A binder for this site on small ubiquitin-related modifier 1 (SUMO1) has to cover a hydrophobic patch between a strand and a helix while accommodating the positively charged side chains around it. Lysine is especially awkward, with a greasy stem that welcomes burial and a charged tip that needs water or a polar partner.

The target sequence is: MSDQEAKPSTEDLGDKKEGEYIKLKVIGQDSSEIHFKVKMTTHLKKLKESYCQRQGVPMNSLRFLFEGQRIADNHTPKELGMEEEDVIEVYQEQTGGHSNV

The starting design, a helical minibinder of 93 residues, is: SLRRRRIENAIRIARRVIAMYDKILREGGGHPSEEDRERLEYLLFLFVNAASEVFGDKRAEAIMARVDRSSYREARAIHERVLRELRRLLAQQ

A model of the two together, with the target as the first chain:
């Protein structure tokens, strides 16, 4: 349903659509911090891909964690309960699943 | 400079977004294939982030809010206007 009747009264009163953006902080082990605007319904694969491209590394070389939980490609901020200014931690992906496990 | 590189990046992405709108309008009559829709969504994700680095968060998000409510033809016009402004900013660097 279209939101044609939105009131113009004040800014940021919590009537934002779920399609509005939140800013997420992505923190690498090198202390880098990159911010991304992501819709609450956007697959976080897009954030992961953009981050890897900016770091110059392959998509599958990194794992992304939110509150200790691995972020899958099809996860959305809404599904994970993410909010404005939430932090995503980035770690190197462990390879060789039979070498250490 | 960093600002010049950010503007150049935003221009590159805006051109790709516009090219995708043109493809959708020409080939699909406004009804993109799943592949083209996903590609457009990724390009728009790149665009909002690149635009934020040039115009700031509030403006970049406002542009995308308008795009989200627009037809593909209207969204194309919005991005064309942004591209013209980005080119003007680049010339001032």

At the outset, binder helix 2 sets F45 against target F36, K46, L47 and S50, while binder N49 hydrogen bonds to the backbone of target K37. Helix 3 covers target Y21 and offers acids to target K23, K37 and K39. All structures and binding effects here are computed, so treat them as plausible estimates that have not been measured. Each round modifies the best design so far, which I call the template.

Round 1 makes the substitution E61D in helix 3, where the glutamate lies against target Y21 and K37. The variant is predicted to bind more tightly and becomes the template. D61 gives up Y21 and forms a salt bridge with K37, so the shorter side chain probably places its charge better for that lysine.

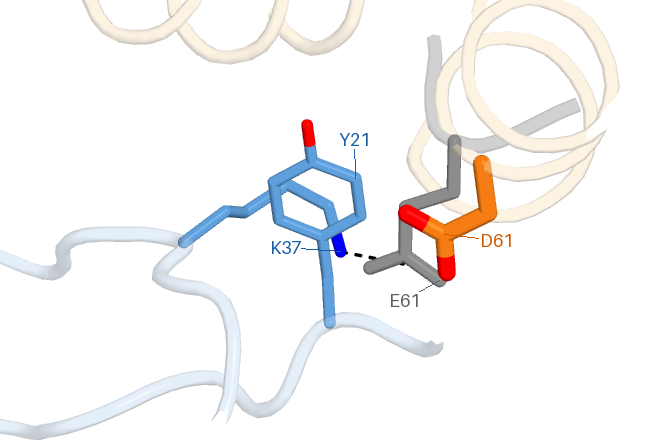
E61D beside target Y21 and K37, with the old side chain in gray, the new one in orange and target residues in blue. Dashes in these pictures mark polar contacts in a single prediction; the discussion ignores those that don't recur across predictions.

Round 2 tries F45L in helix 2, where the ring nestles among target F36, V38, K46, L47 and S50. Predicted affinity decreases, and F45 stays. Leucine reaches only V38 and K46, which suggests that it leaves too much of the patch uncovered with nothing to compensate.

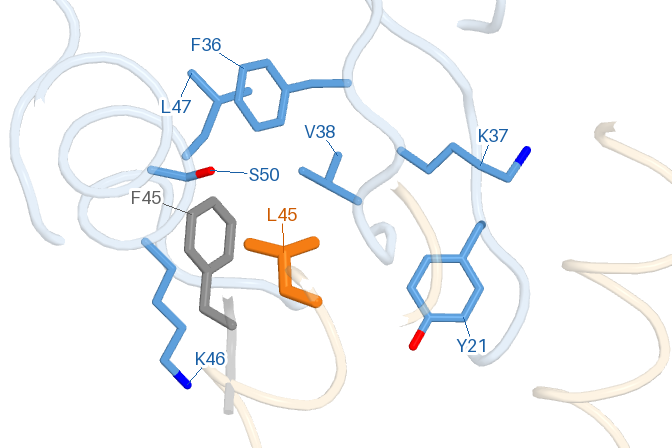
F45L among target residues including F36, V38, K46, L47 and S50.

Round 3 is E38D, at a helix 2 glutamate with no lasting target contact. Predicted binding is improved, so D38 is carried forward. The binder settles into a different position, with the aspartate just grazing target K46. Attraction to that lysine may help, but so faint a contact does not fully explain the gain.

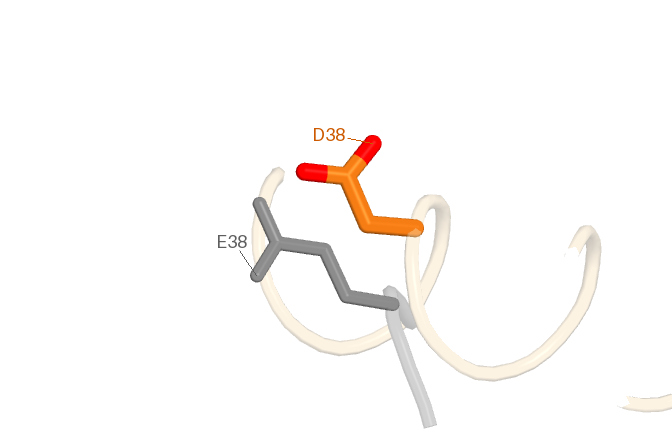
E38D, with no target residue near enough to be drawn.

Round 4 applies the same shortening in helix 1 with E27D, where the glutamate also has no regular partner on the target. The substitution is predicted to be neutral and is not kept. The aspartate likewise stays out of the interface.

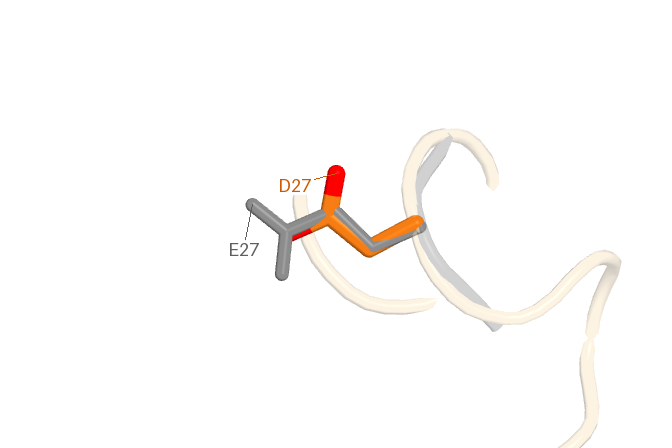
E27D, with the old binder overlaid on the new pose and no target residue close enough to show.

Round 5 combines F45L, F47M, S52A and D61E. In the template, F45 fills the hydrophobic patch, F47 has no consistent contact, S52 brushes target K37 and D61 pairs with that lysine. The combination is computed to be unfavorable and is dropped. L45 again reaches only target V38 and K46, M47 remains unengaged, A52 rests on K37, and E61 trades the salt bridge for target Y21. Gains elsewhere, including a salt bridge from binder D38 to target K46, apparently fall short. Rounds 1 and 2 make D61E and F45L the likely culprits.

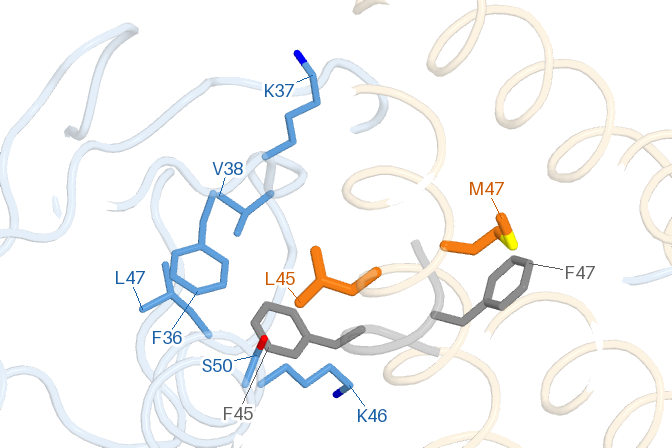
F45L and F47M, shown with target F36, K37, V38, K46, L47 and S50.

Round 6 puts E41Q, F45M, L46P and S52T into helix 2. Besides F45 in the patch, these replace binder E41, L46 and S52, which lightly contact target K46, S50 and K37, respectively. Predicted binding is greatly reduced, and the template stands. The variant has no reliable placement on the target. Proline inside a helix is a natural suspect because it disrupts backbone hydrogen bonding, although its effect is not isolated.

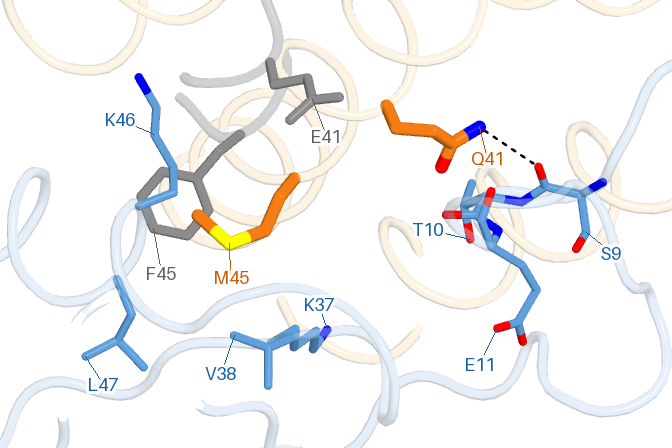
F45M and E41Q, with target residues including K37, V38, K46 and L47.

Round 7 tests N49W in helix 2. The asparagine sits against target F36 and K37 and hydrogen bonds to the K37 backbone. This is predicted to be strongly deleterious, so N49 remains. No convincing complex emerges, presumably because tryptophan is too bulky for this spot and cannot reproduce the amide's bond to the strand.

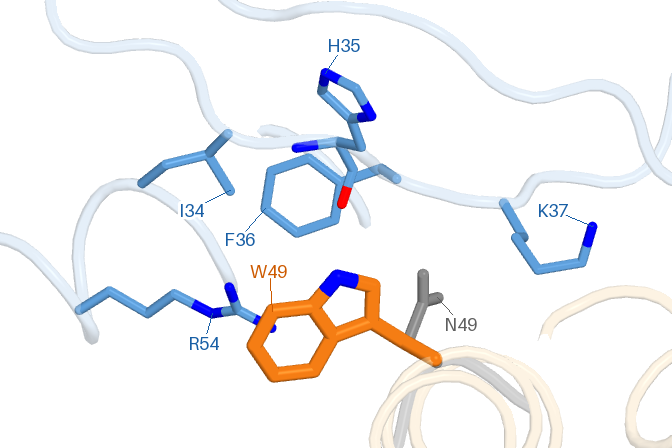
N49W overlaid on the earlier pose, near target I34, H35, F36, K37 and R54.

Round 8 brings together E41Q, F45I, D61L and M64I. Binder E41 skims target K46, F45 occupies the patch, D61 pairs with target K37 and M64 leans on target Y21. Predicted affinity decreases sharply, and the set is discarded. The pose is too uncertain for contacts to be read. Removing acids near lysines and putting beta-branched residues into helices could both contribute.

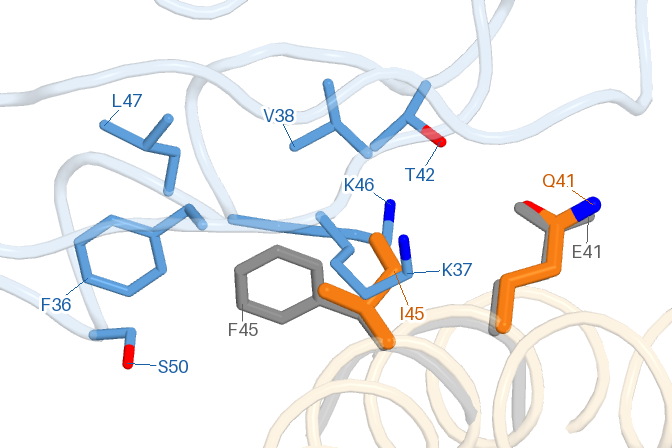
F45I and E41Q on the earlier pose, with target residues including F36, V38, T42 and K46.

Round 9 makes D38A, replacing the aspartate that only grazes target K46. The variant is predicted to bind far more weakly, and D38 is retained. No dependable binding mode remains, a larger effect than the old contact would suggest. The negative charge may help orient helix 2 against this basic surface.

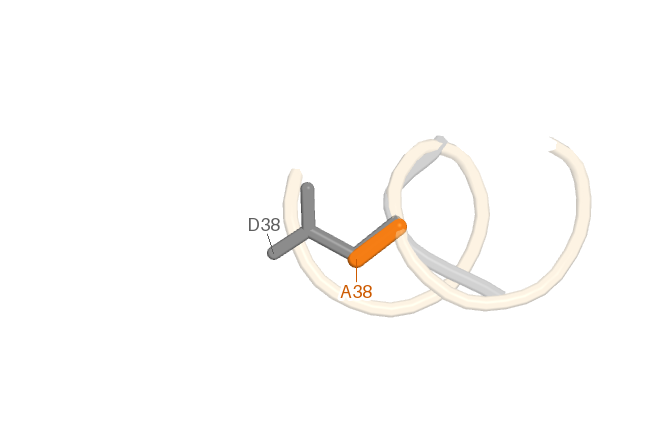
D38A on the earlier pose, with no target residue within drawing distance.

Round 10 tries D38Y, V48W, N49E and D68Q. Binder D38 is near target K46, V48 lies against target Y21 and K37, N49 holds the strand backbone, and D68 forms a salt bridge with target K39. Together they are computed to be highly unfavorable, and none is kept. The binder cannot be placed with confidence. Positions 38 and 49 have each been sensitive alone, but the blame cannot be divided here.

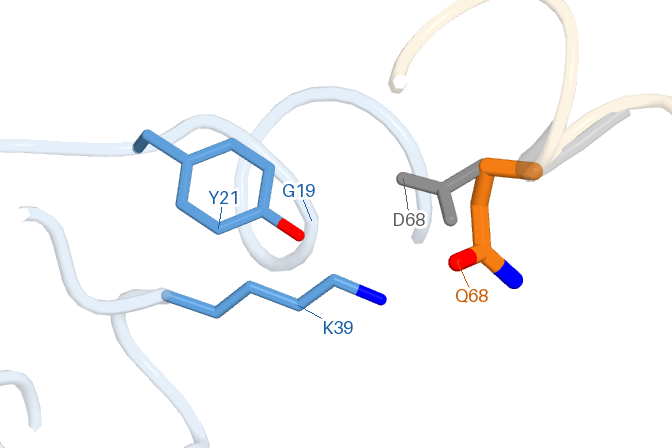
D68Q on the earlier pose, alongside target G19, Y21 and K39.

Round 11 is Y42W in helix 2, where the tyrosine rests on target K46. Predicted affinity increases, and W42 enters the template. The binder repositions, and the indole spans target K46, E49 and S50. Broader coverage of the target helix plausibly accounts for the gain.

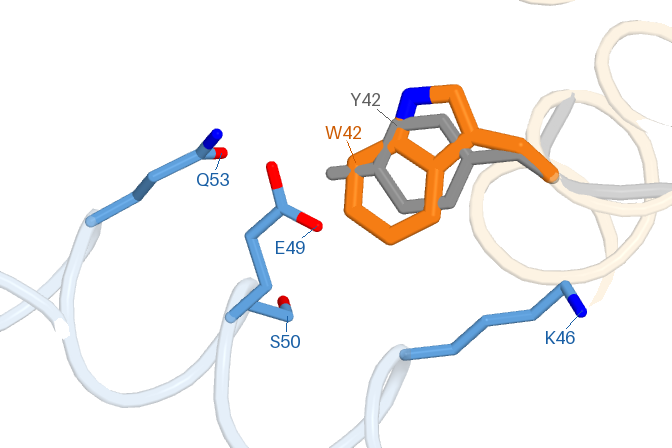
Y42W by target K46, E49, S50 and Q53, with the old binder superimposed on the new pose.

Round 12 introduces G30I, N49D, D68W and S71L. Binder G30 and S71 are loop residues without stable target contacts, whereas N49 bonds to the target K37 backbone and D68 pairs with target K39. Predicted binding is much reduced, leaving the template as it is. There is no trustworthy pose to inspect. Aspartate lacks asparagine's side-chain hydrogen bond donor and tryptophan cannot form a salt bridge, and either loss might matter.

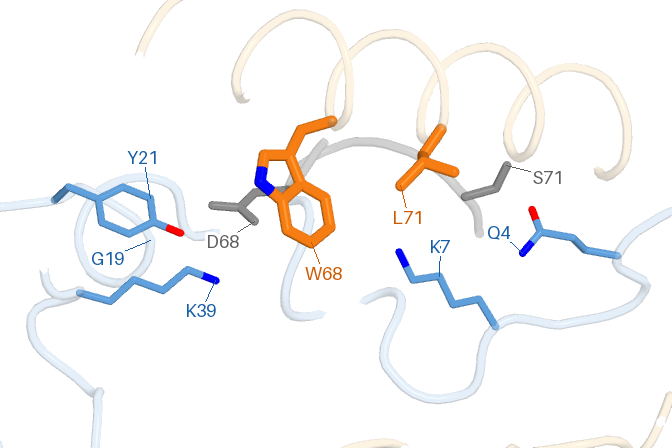
D68W and S71L on the earlier pose, with target Q4, K7, G19, Y21 and K39.

Round 13 tests F45Y, E53D, D61V and R69S. Binder F45 contacts target F36, V38, K46 and S50, E53 and D61 pair with target R54 and K37, and R69 just reaches target K16. This variant is predicted to bind more weakly and is set aside. In its altered pose, Y45 hydrogen bonds to S50 and keeps K46 but leaves F36 and V38. D53 hardly reaches R54, V61 lies on target Y21, and S69 is disengaged. Lost salt bridges and poorer hydrophobic coverage are both plausible causes.

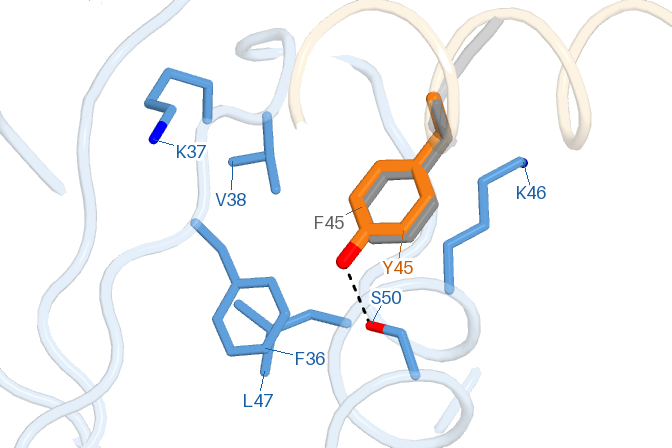
F45Y with target residues including F36, V38, K46 and S50, the old binder overlaid on the new pose.

Round 14 combines R16A, W42Y, L44E and F45M. Binder R16 in helix 1 and L44 in helix 2 have no persistent contacts, W42 covers target K46, E49 and S50, and F45 sits in the patch. The set is predicted to be beneficial and becomes the template. A16 stays off the target, Y42 keeps only K46, E44 brushes target Y21, and M45 meets target V38 and K46. The binder also moves, so that its D38 forms a salt bridge with target K46, D57 settles against target K37, and V67 makes a backbone hydrogen bond to target K7. These gains may outweigh the thinner coverage at 42 and 45, but no single substitution can be credited.

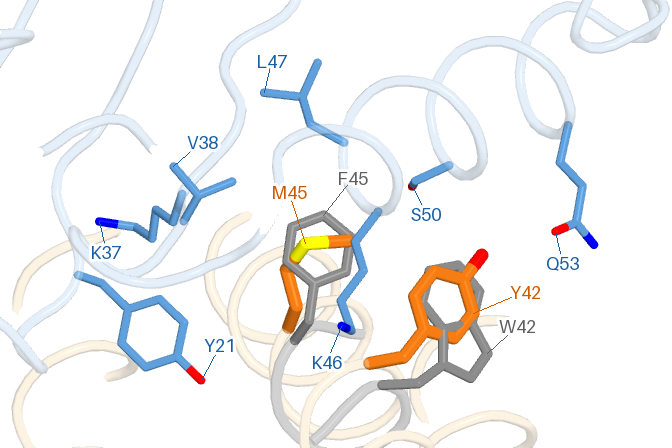
F45M and W42Y, with target residues including V38, K46, L47, S50 and Q53.

Round 15 makes V82T in helix 4, at a valine outside the interface. Predicted binding is essentially unchanged, so V82 stays. T82 finds no partner either, and new hydrogen bonds from binder S52 and D57 to target K37 bring no evident benefit.

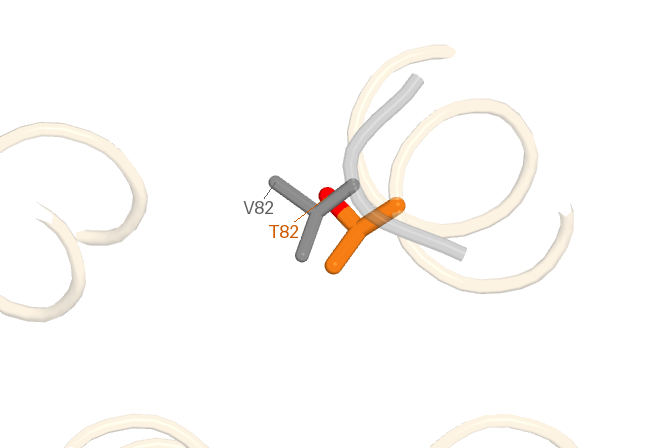
V82T, with no target residue close enough to appear.

Round 16 tries D68Q, S70E, S71F and R73N, from helix 3 through the loop into helix 4. Binder D68 pairs with target K39, S70 has a backbone hydrogen bond to target K7, S71 skims target E5, A6 and K7, and R73 grazes target S2. The result is computed to be very unfavorable and is not adopted. The binder shifts, none of the new residues holds a contact, and binder V67 and Y72 lose their interactions with K7. Binder S52 and D57 gain hydrogen bonds to target K37, but binder R6 approaches the like-charged target R54. Losing K39 and the target's N-terminal tail probably contributes, as may that repulsion.

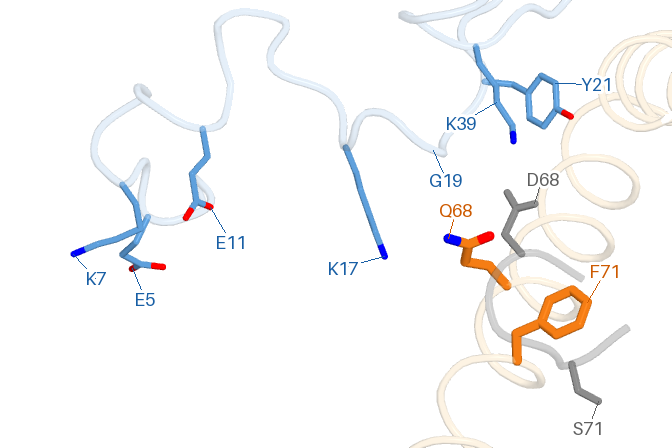
D68Q and S71F, with target residues including E5, K7, Y21 and K39.

The best design overall is the template from round 14, which is predicted to bind far more tightly than the start and has a confidently modelled interface. It carries R16A, E38D, L44E, F45M and E61D, with position 42 back at tyrosine.

Its sequence is: SLRRRRIENAIRIARAVIAMYDKILREGGGHPSEEDRDRLEYLEMLFVNAASEVFGDKRADAIMARVDRSSYREARAIHERVLRELRRLLAQQ

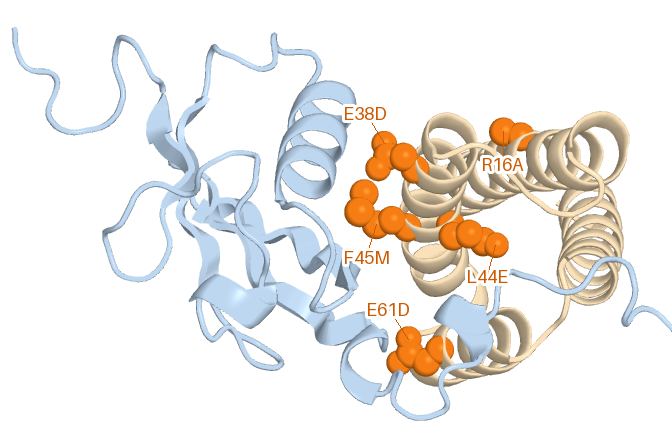
The final complex, with the target in pale blue, the binder in pale orange and side chains that differ from the start as orange spheres.

For this target, the predictions favor a hydrophobic center bordered by acids. Binder V48 and M64 cover target Y21, and an aromatic residue at 42 lies on target K46, with tryptophan preferred in the direct comparison. Position 45 needs a sizable nonpolar side chain against target V38 and K46: phenylalanine does better than leucine, and methionine serves in the final combination. Asparagine at 49 supplies the hydrogen bond to the target strand.

Around that center, the predictions favor binder D38 and E41 facing target K46, E53 facing R54, D57 facing K23 and K37, D61 facing K37, and D68 facing K39, with aspartate ahead of glutamate at 38 and 61. Binder V67, S70 and Y72 hold the target's tail through backbone hydrogen bonds. The clearest things to avoid are bulk at 49 and loss of the acid at 38. Proline in helix 2 and replacement of D68 also look risky, although both appear only alongside other substitutions.